Side-chain swaps in a minibinder for 8-oxo-dGTP diphosphatase

The target was a bacterial 8-oxo-dGTP diphosphatase.

Target sequence: MQKQQVDVVAGVICKEDKILICRRKAGKQQAGLWEFPGGKIEKGESHQEALKREIQEELQINILPQEYITKVVHEYAHAVIVLWVYKAAYLEGSITPTDHDKTLWISAEELNKFELAPADQPVVPFLI

Starting binder, the first reference: LPGETPEEKEMRQNMEFLAAQQIAFPIFMQLLAENKGDEEERKRIRKEYADGMHGVEDALEAQ

Modelled complex:
Amino acid sequence: MQKQQVDVVAGVICKEDKILICRRKAGKQQAGLWEFPGGKIEKGESHQEALKREIQEELQINILPQEYITKVVHEYAHAVIVLWVYKAAYLEGSITPTDHDKTLWISAEELNKFELAPADQPVVPFLI
Amino acid sequence: LPGETPEEKEMRQNMEFLAAQQIAFPIFMQLLAENKGDEEERKRIRKEYADGMHGVEDALEAQ
């Protein structure tokens, strides 16, 4: 029990029949790997509040959080990351990434064509 | 557990979830690899994994 728990939200953001994946840019941990966008939940925030905020900050778009999909737990030497994954609907805005160098709208069945970050890989079974 | 804070309970449940995840995910990936080209079976395998992990999460929440 010695480790800090860090709660992170991620969004499987949907536009019509496509989902959004984002590639981590150079200089970031695991640069070049794809992920579902999101970030740390701040004190006093609901998961839905955190997801909307993080997506606005990172991509400058507005989304509507929808159903909870799953959680993924990943243990590091000094922290346990709990990833809370939600479906979300794209509402508006032009994707303007701040932490990613590429974004794509893909069908969920195309996910196996992309190298996902290890913490995001367990999400795939829930999308298909 | 007796004397356990809500935060300690949540951490324990997350570590139990991680243990189940570590067992189930490699099996899931092996089954997918064994069924390349059979999209109907791969969809079934994906659904079984997803349903199983939801069941683990639900069981832990009920504690």

All structures and outcomes here were computed, not measured in an experiment.

The first variant carried A24L/A50I. Binder A24, in helix 1, had no steady contact with the target, while A50, in helix 2, rested against target F126. Predicted binding was stronger than the reference's. L24 found no lasting partner, but I50 reached target T70 as well as F126. The larger side chain may have filled spare room there, though neither swap was tested alone. This variant became the reference.

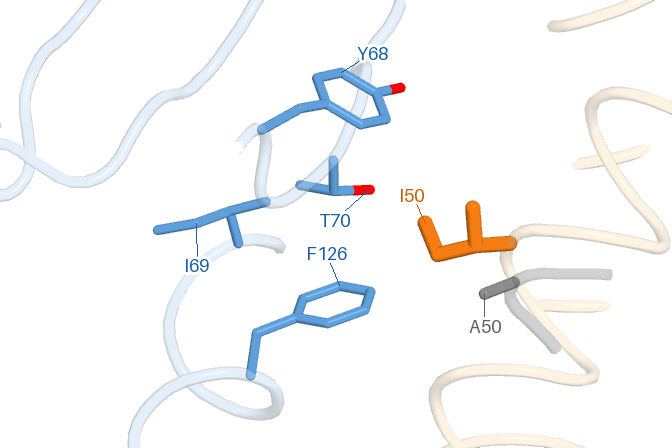
A50I beside target Y68, I69, T70 and F126, with the old side chain overlaid in gray, the new one in orange and target residues in blue. Dashes in these pictures mark polar contacts in a single prediction; some don't hold up in repeat predictions, and the text doesn't count them.

Next came E16Q/Y49L. Binder E16 had no regular partner on the target, and Y49 leaned on target F126. Predicted binding went up. Q16 stayed out of the interface, while L49 touched target P125 and F126. Other binder residues shifted: N14 gained target V73, Q21 gained V72 and F25 gained F126, although F28 left P125 and F126. A smaller residue at 49 perhaps let the helices settle more snugly. Both swaps were kept.

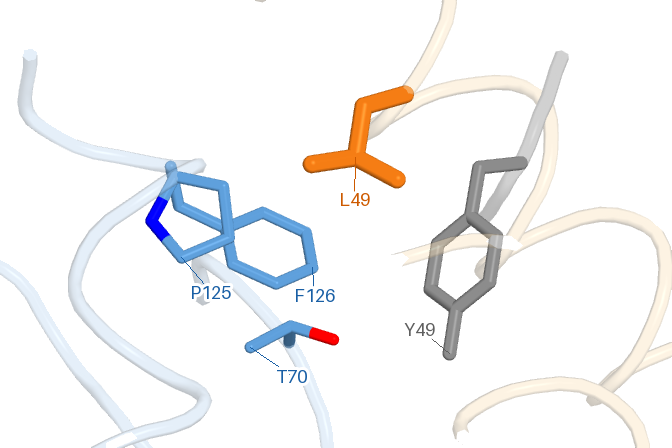
Y49L with target T70, P125 and F126.

N14L/H54R changed two polar residues. Binder N14 hydrogen-bonded to target Q5 and K71 and touched V73 and V82. Binder H54 lay against target Y68 and hydrogen-bonded to the backbone of I69. Predicted affinity decreased sharply, and the variant could not be placed reliably on the target. Leucine's side chain cannot make hydrogen bonds, and arginine is much longer than histidine, so either swap could have spoiled the fit.

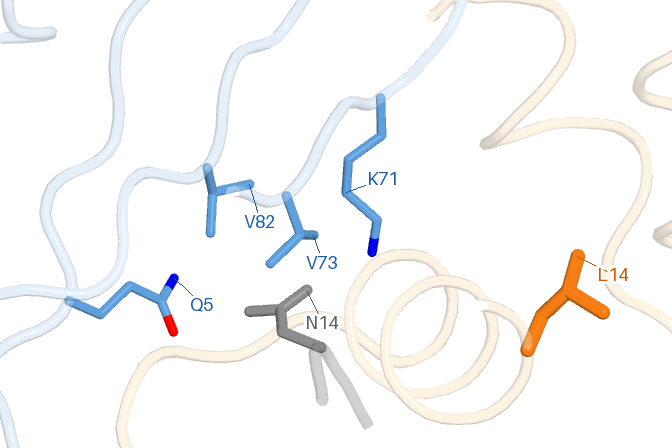
N14L laid onto the reference pose, with target Q5, K71, V73 and V82.

The binder was then changed by R46N/E57F. R46 ran along target F126, L127 and I128, hydrogen-bonding to the I128 backbone. Binder E57 hydrogen-bonded to target Y68 and touched K71. What followed was a large loss of predicted binding, with no trustworthy bound structure. Asparagine probably lacked arginine's reach, and phenylalanine could not supply glutamate's hydrogen bond.

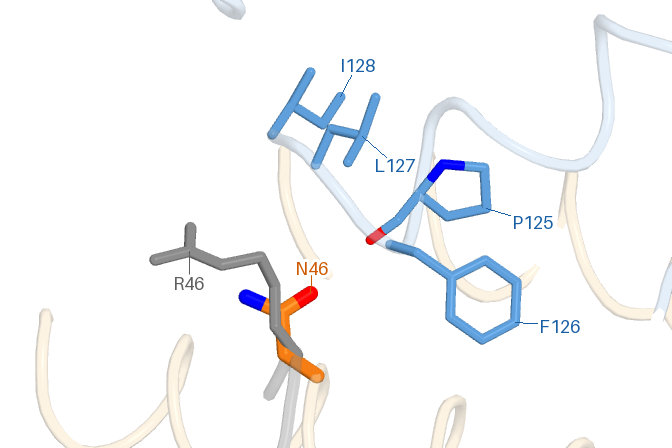
R46N laid onto the reference pose, with target P125, F126, L127 and I128.

M11H/L32P replaced binder M11, which sat against target Q5 and V80, and L32, which met target P125 and I128. The computed effect on binding was strongly unfavorable, and the binder's position became uncertain. Proline may have disrupted helix 1, and histidine may have been a poor substitute for a flexible, greasy methionine.

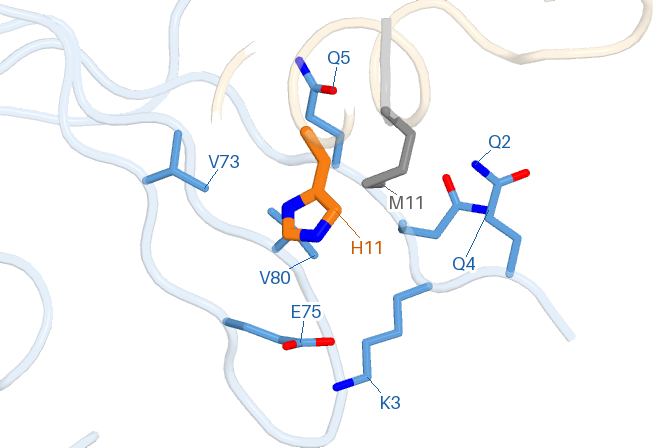
M11H laid onto the reference pose, with target Q2, K3, Q4, Q5, V73, E75 and V80.

E10N/Q21N shortened two side chains. Binder E10 hydrogen-bonded to target Q5 and lay near the like-charged D7. Binder Q21 touched target V72 and hydrogen-bonded to the V73 backbone. This variant's modelled binding was far weaker than the reference's, and no dependable arrangement emerged. A strand's backbone can move little to meet a side chain, so N21 may have fallen short, though E10N could also have contributed.

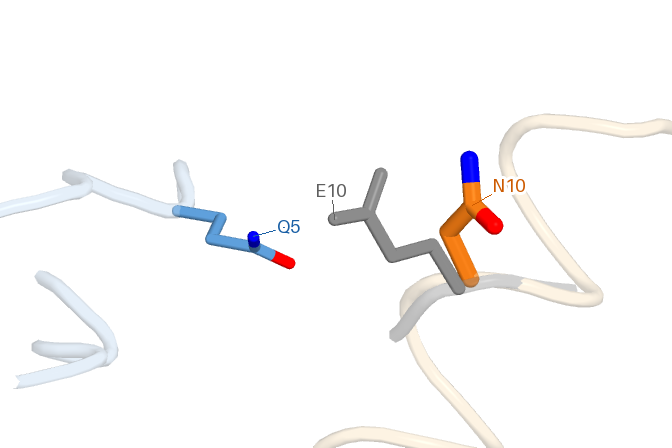
E10N laid onto the reference pose, with target Q5.

In F17Q/I50L, the outgoing F17 lay across target K71 and V73, and I50 touched target F126. Predicted binding went down steeply, leaving no reliable complex to inspect. Glutamine probably could not replace the ring's broad nonpolar face, and leucine's different branching may have added to the cost.

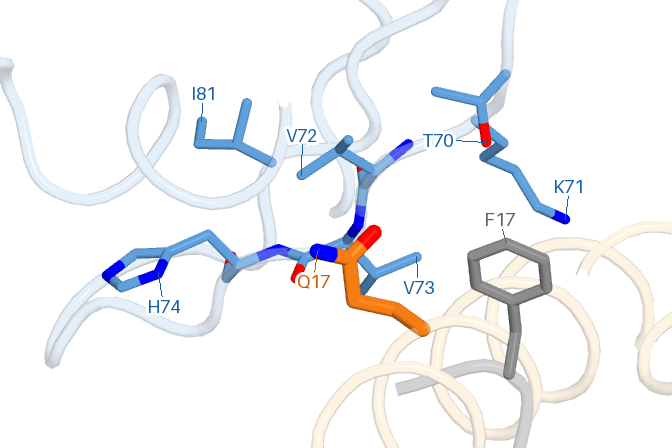
F17Q laid onto the reference pose, with target T70, K71, V72, V73, H74 and I81.

F17I/F25M exchanged that same ring along with binder F25, which covered target P122, P125 and F126. Computed affinity decreased. I17 still met target K71 and V73, while M25 kept the prolines but not F126. Binder R42 also lost its hydrogen bond to the target's I128 backbone, and E57 slipped off target K71. Isoleucine may have covered the strand less well than a flat ring, but the two swaps were not separated.

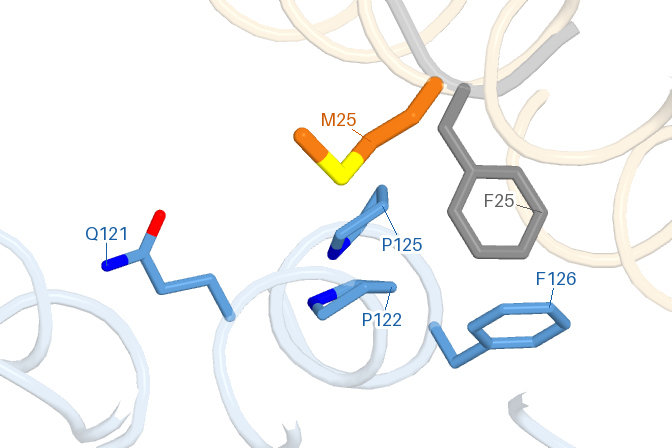
F25M with target Q121, P122, P125 and F126.

The binder was next altered by Q13K/F25V. Q13 made no consistent target contact, and F25 again started on target P122, P125 and F126. The result was enhanced predicted binding, and both swaps joined the reference. K13 found no steady partner, V25 touched only the prolines, and binder E10 drew back from target Q5 and D7. The contacts did not clearly explain the gain. Since V25 gave up F126 just as M25 had, that loss alone seemed unlikely to explain the previous setback.

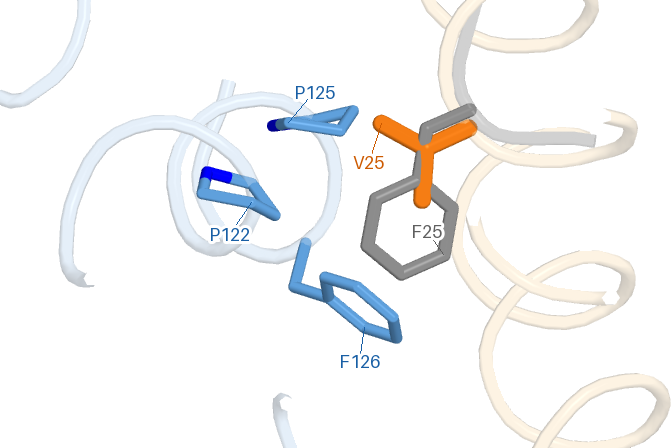
F25V with target P122, P125 and F126.

L32R/E57Y involved binder L32, nestled against target P125 and I128, and E57, which hydrogen-bonded to target Y68 and touched K71. The predicted effect on binding was unfavorable. R32 hydrogen-bonded to the target's I128 backbone but left P125, while Y57 met target K71 and W84 but left Y68. Binder M29 also lost target V124 and I128. The new contacts apparently did not repay those given up.

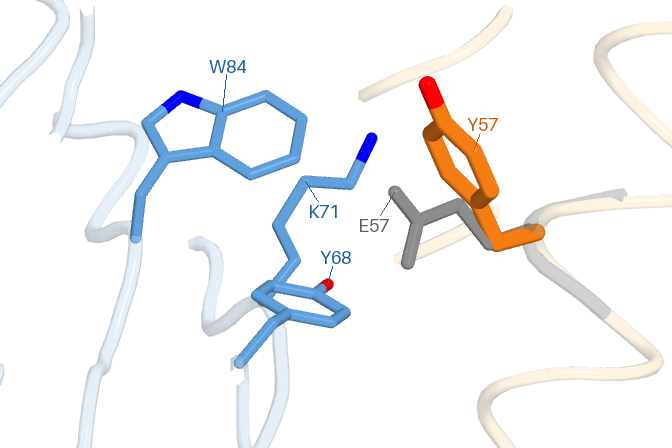
E57Y with target Y68, K71 and W84.

For E8Y/H54N, the old E8 only grazed target Q2, whereas H54 held target Y68 and the I69 backbone. Binding was predicted to be weaker than the reference's. Neither new residue made steady contact, and binder E57 traded its hydrogen bond to target Y68 for a salt bridge with K71. Losing histidine, which offered both a ring and a hydrogen bond, seemed the likelier cause.

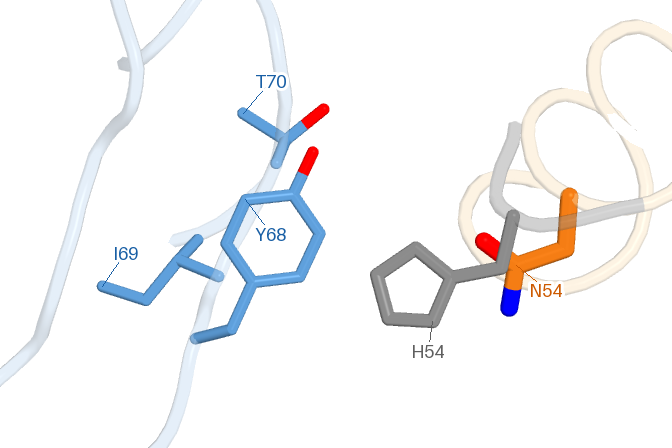
H54N with target Y68, I69 and T70.

E10V/L32F replaced binder E10, by now only brushing target Q5, and L32, on target P125 and I128. Expected binding went down. Both new residues kept the old partners, but binder V25 lost target P122 and M29 lost target I128. The bulkier ring may have nudged this part of helix 1 away.

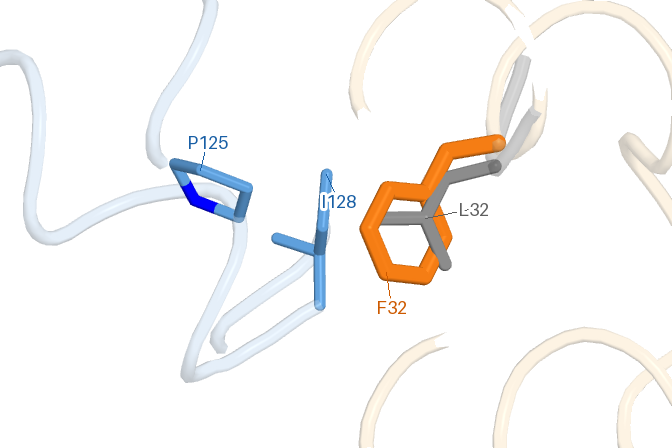
L32F with target P125 and I128.

E10F/N14L changed the same lightly engaged E10 together with binder N14, which hydrogen-bonded to target Q5 and K71 and touched V73. Modelled affinity decreased greatly, and no convincing placement was found. Both variants containing N14L had now ended this way, suggesting that asparagine's hydrogen bonds mattered, although the swap was never tried alone.

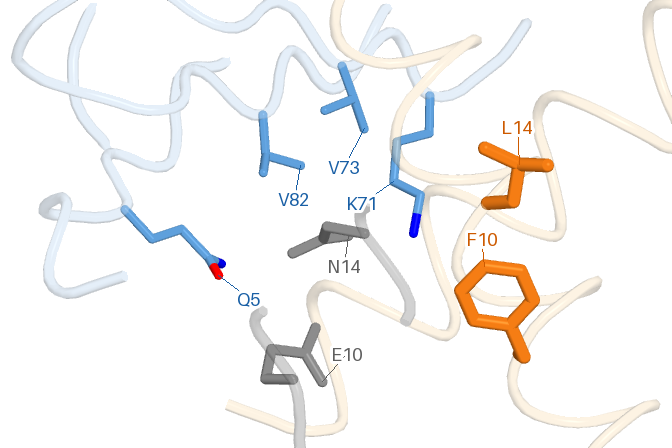
N14L and E10F laid onto the reference pose, with target Q5, K71, V73 and V82.

The binder then received E8L/E10Y, at two glutamates that skimmed target Q2 and Q5 respectively. Little net change in predicted binding followed, so the reference stayed. L8 remained marginal, while Y10 lay against target Q5 and D7 and hydrogen-bonded to D7. Binder E7 and M11 gained backbone hydrogen bonds with target Q5. Such bonds at the rim may simply have replaced bonds to water.

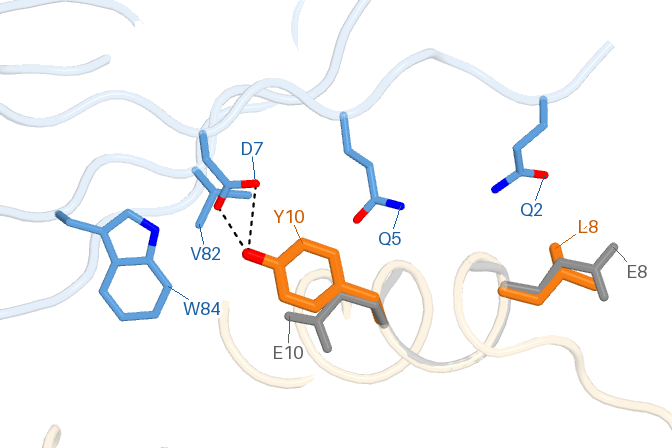
E10Y and E8L with target Q2, Q5, D7, V82 and W84.

E10H/R46I swapped binder E10, at the edge of target Q5, and R46, which spanned target F126, L127 and I128 and hydrogen-bonded to the I128 backbone. The modelled effect on binding was highly unfavorable, with no credible bound position. Because position 10 had tolerated tyrosine, suspicion fell on the short isoleucine, whose side chain cannot hydrogen-bond.

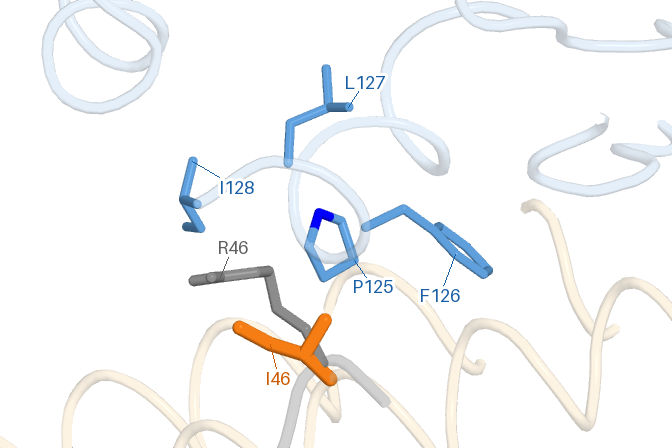
R46I laid onto the reference pose, with target P125, F126, L127 and I128.

M29E/R46Q changed that same arginine along with binder M29, which rested on target V124, P125 and I128. Predicted binding was far weaker than the reference's, and the complex was left unresolved. A charge against this nonpolar patch was probably costly. Every variant lacking R46 had fared similarly, though each carried a second swap.

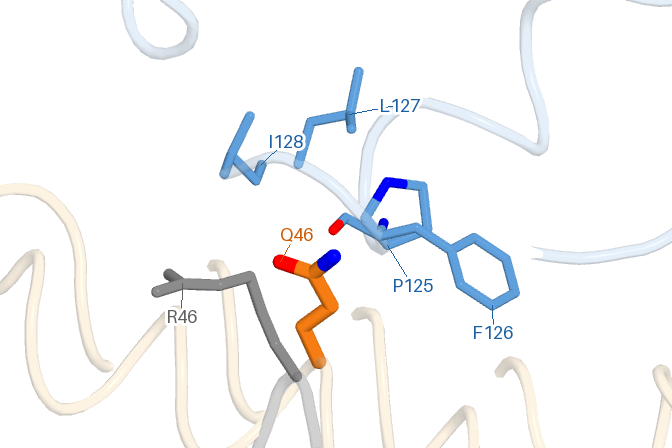
R46Q laid onto the reference pose, with target P125, F126, L127 and I128.

The best design overall was the ninth variant, carrying Q13K/E16Q/A24L/F25V/Y49L/A50I. It was predicted to bind far better than the start, with a confidently modelled interface.

Final binder: LPGETPEEKEMRKNMQFLAAQQILVPIFMQLLAENKGDEEERKRIRKELIDGMHGVEDALEAQ

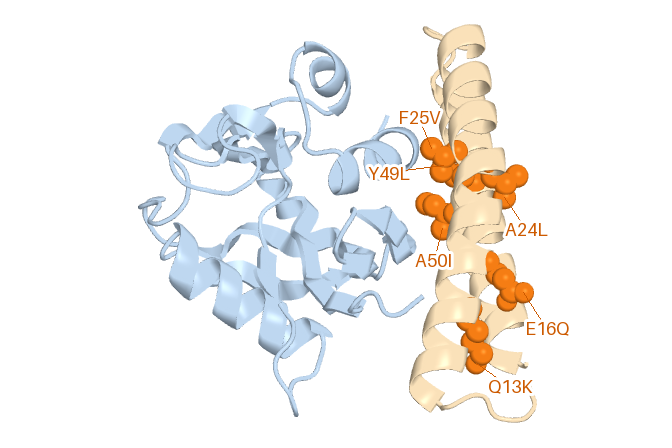
The final complex, with the target in pale blue, the binder in pale orange and side chains that differ from the start as orange spheres.

The predictions favored a binder that engaged two regions. Along the target's strands, they favored well-placed polar side chains: binder N14 for target Q5 and K71, Q21 for the V73 backbone, H54 for the I69 backbone and E57 for nearby Y68. Binder M11, M15, F17 and L18 supplied nonpolar cover around target V73 and V80, with a ring apparently preferred at 17.

At the target's C-terminal stretch, P122 to I128, the predictions favored moderately sized nonpolar residues: binder V25, M29, L32, L49, I50 and M53. The binder's long R42 and R46 reached the backbone of target I128.

Since swaps came in pairs, advice on any single position remained an inference. The predictions argued against replacing binder N14, R46 or H54, shortening Q21, putting an aromatic residue at 57, adding charge at 29 or 32, and placing proline or a bulky ring at 32. Extra contacts around binder position 10 brought no predicted gain.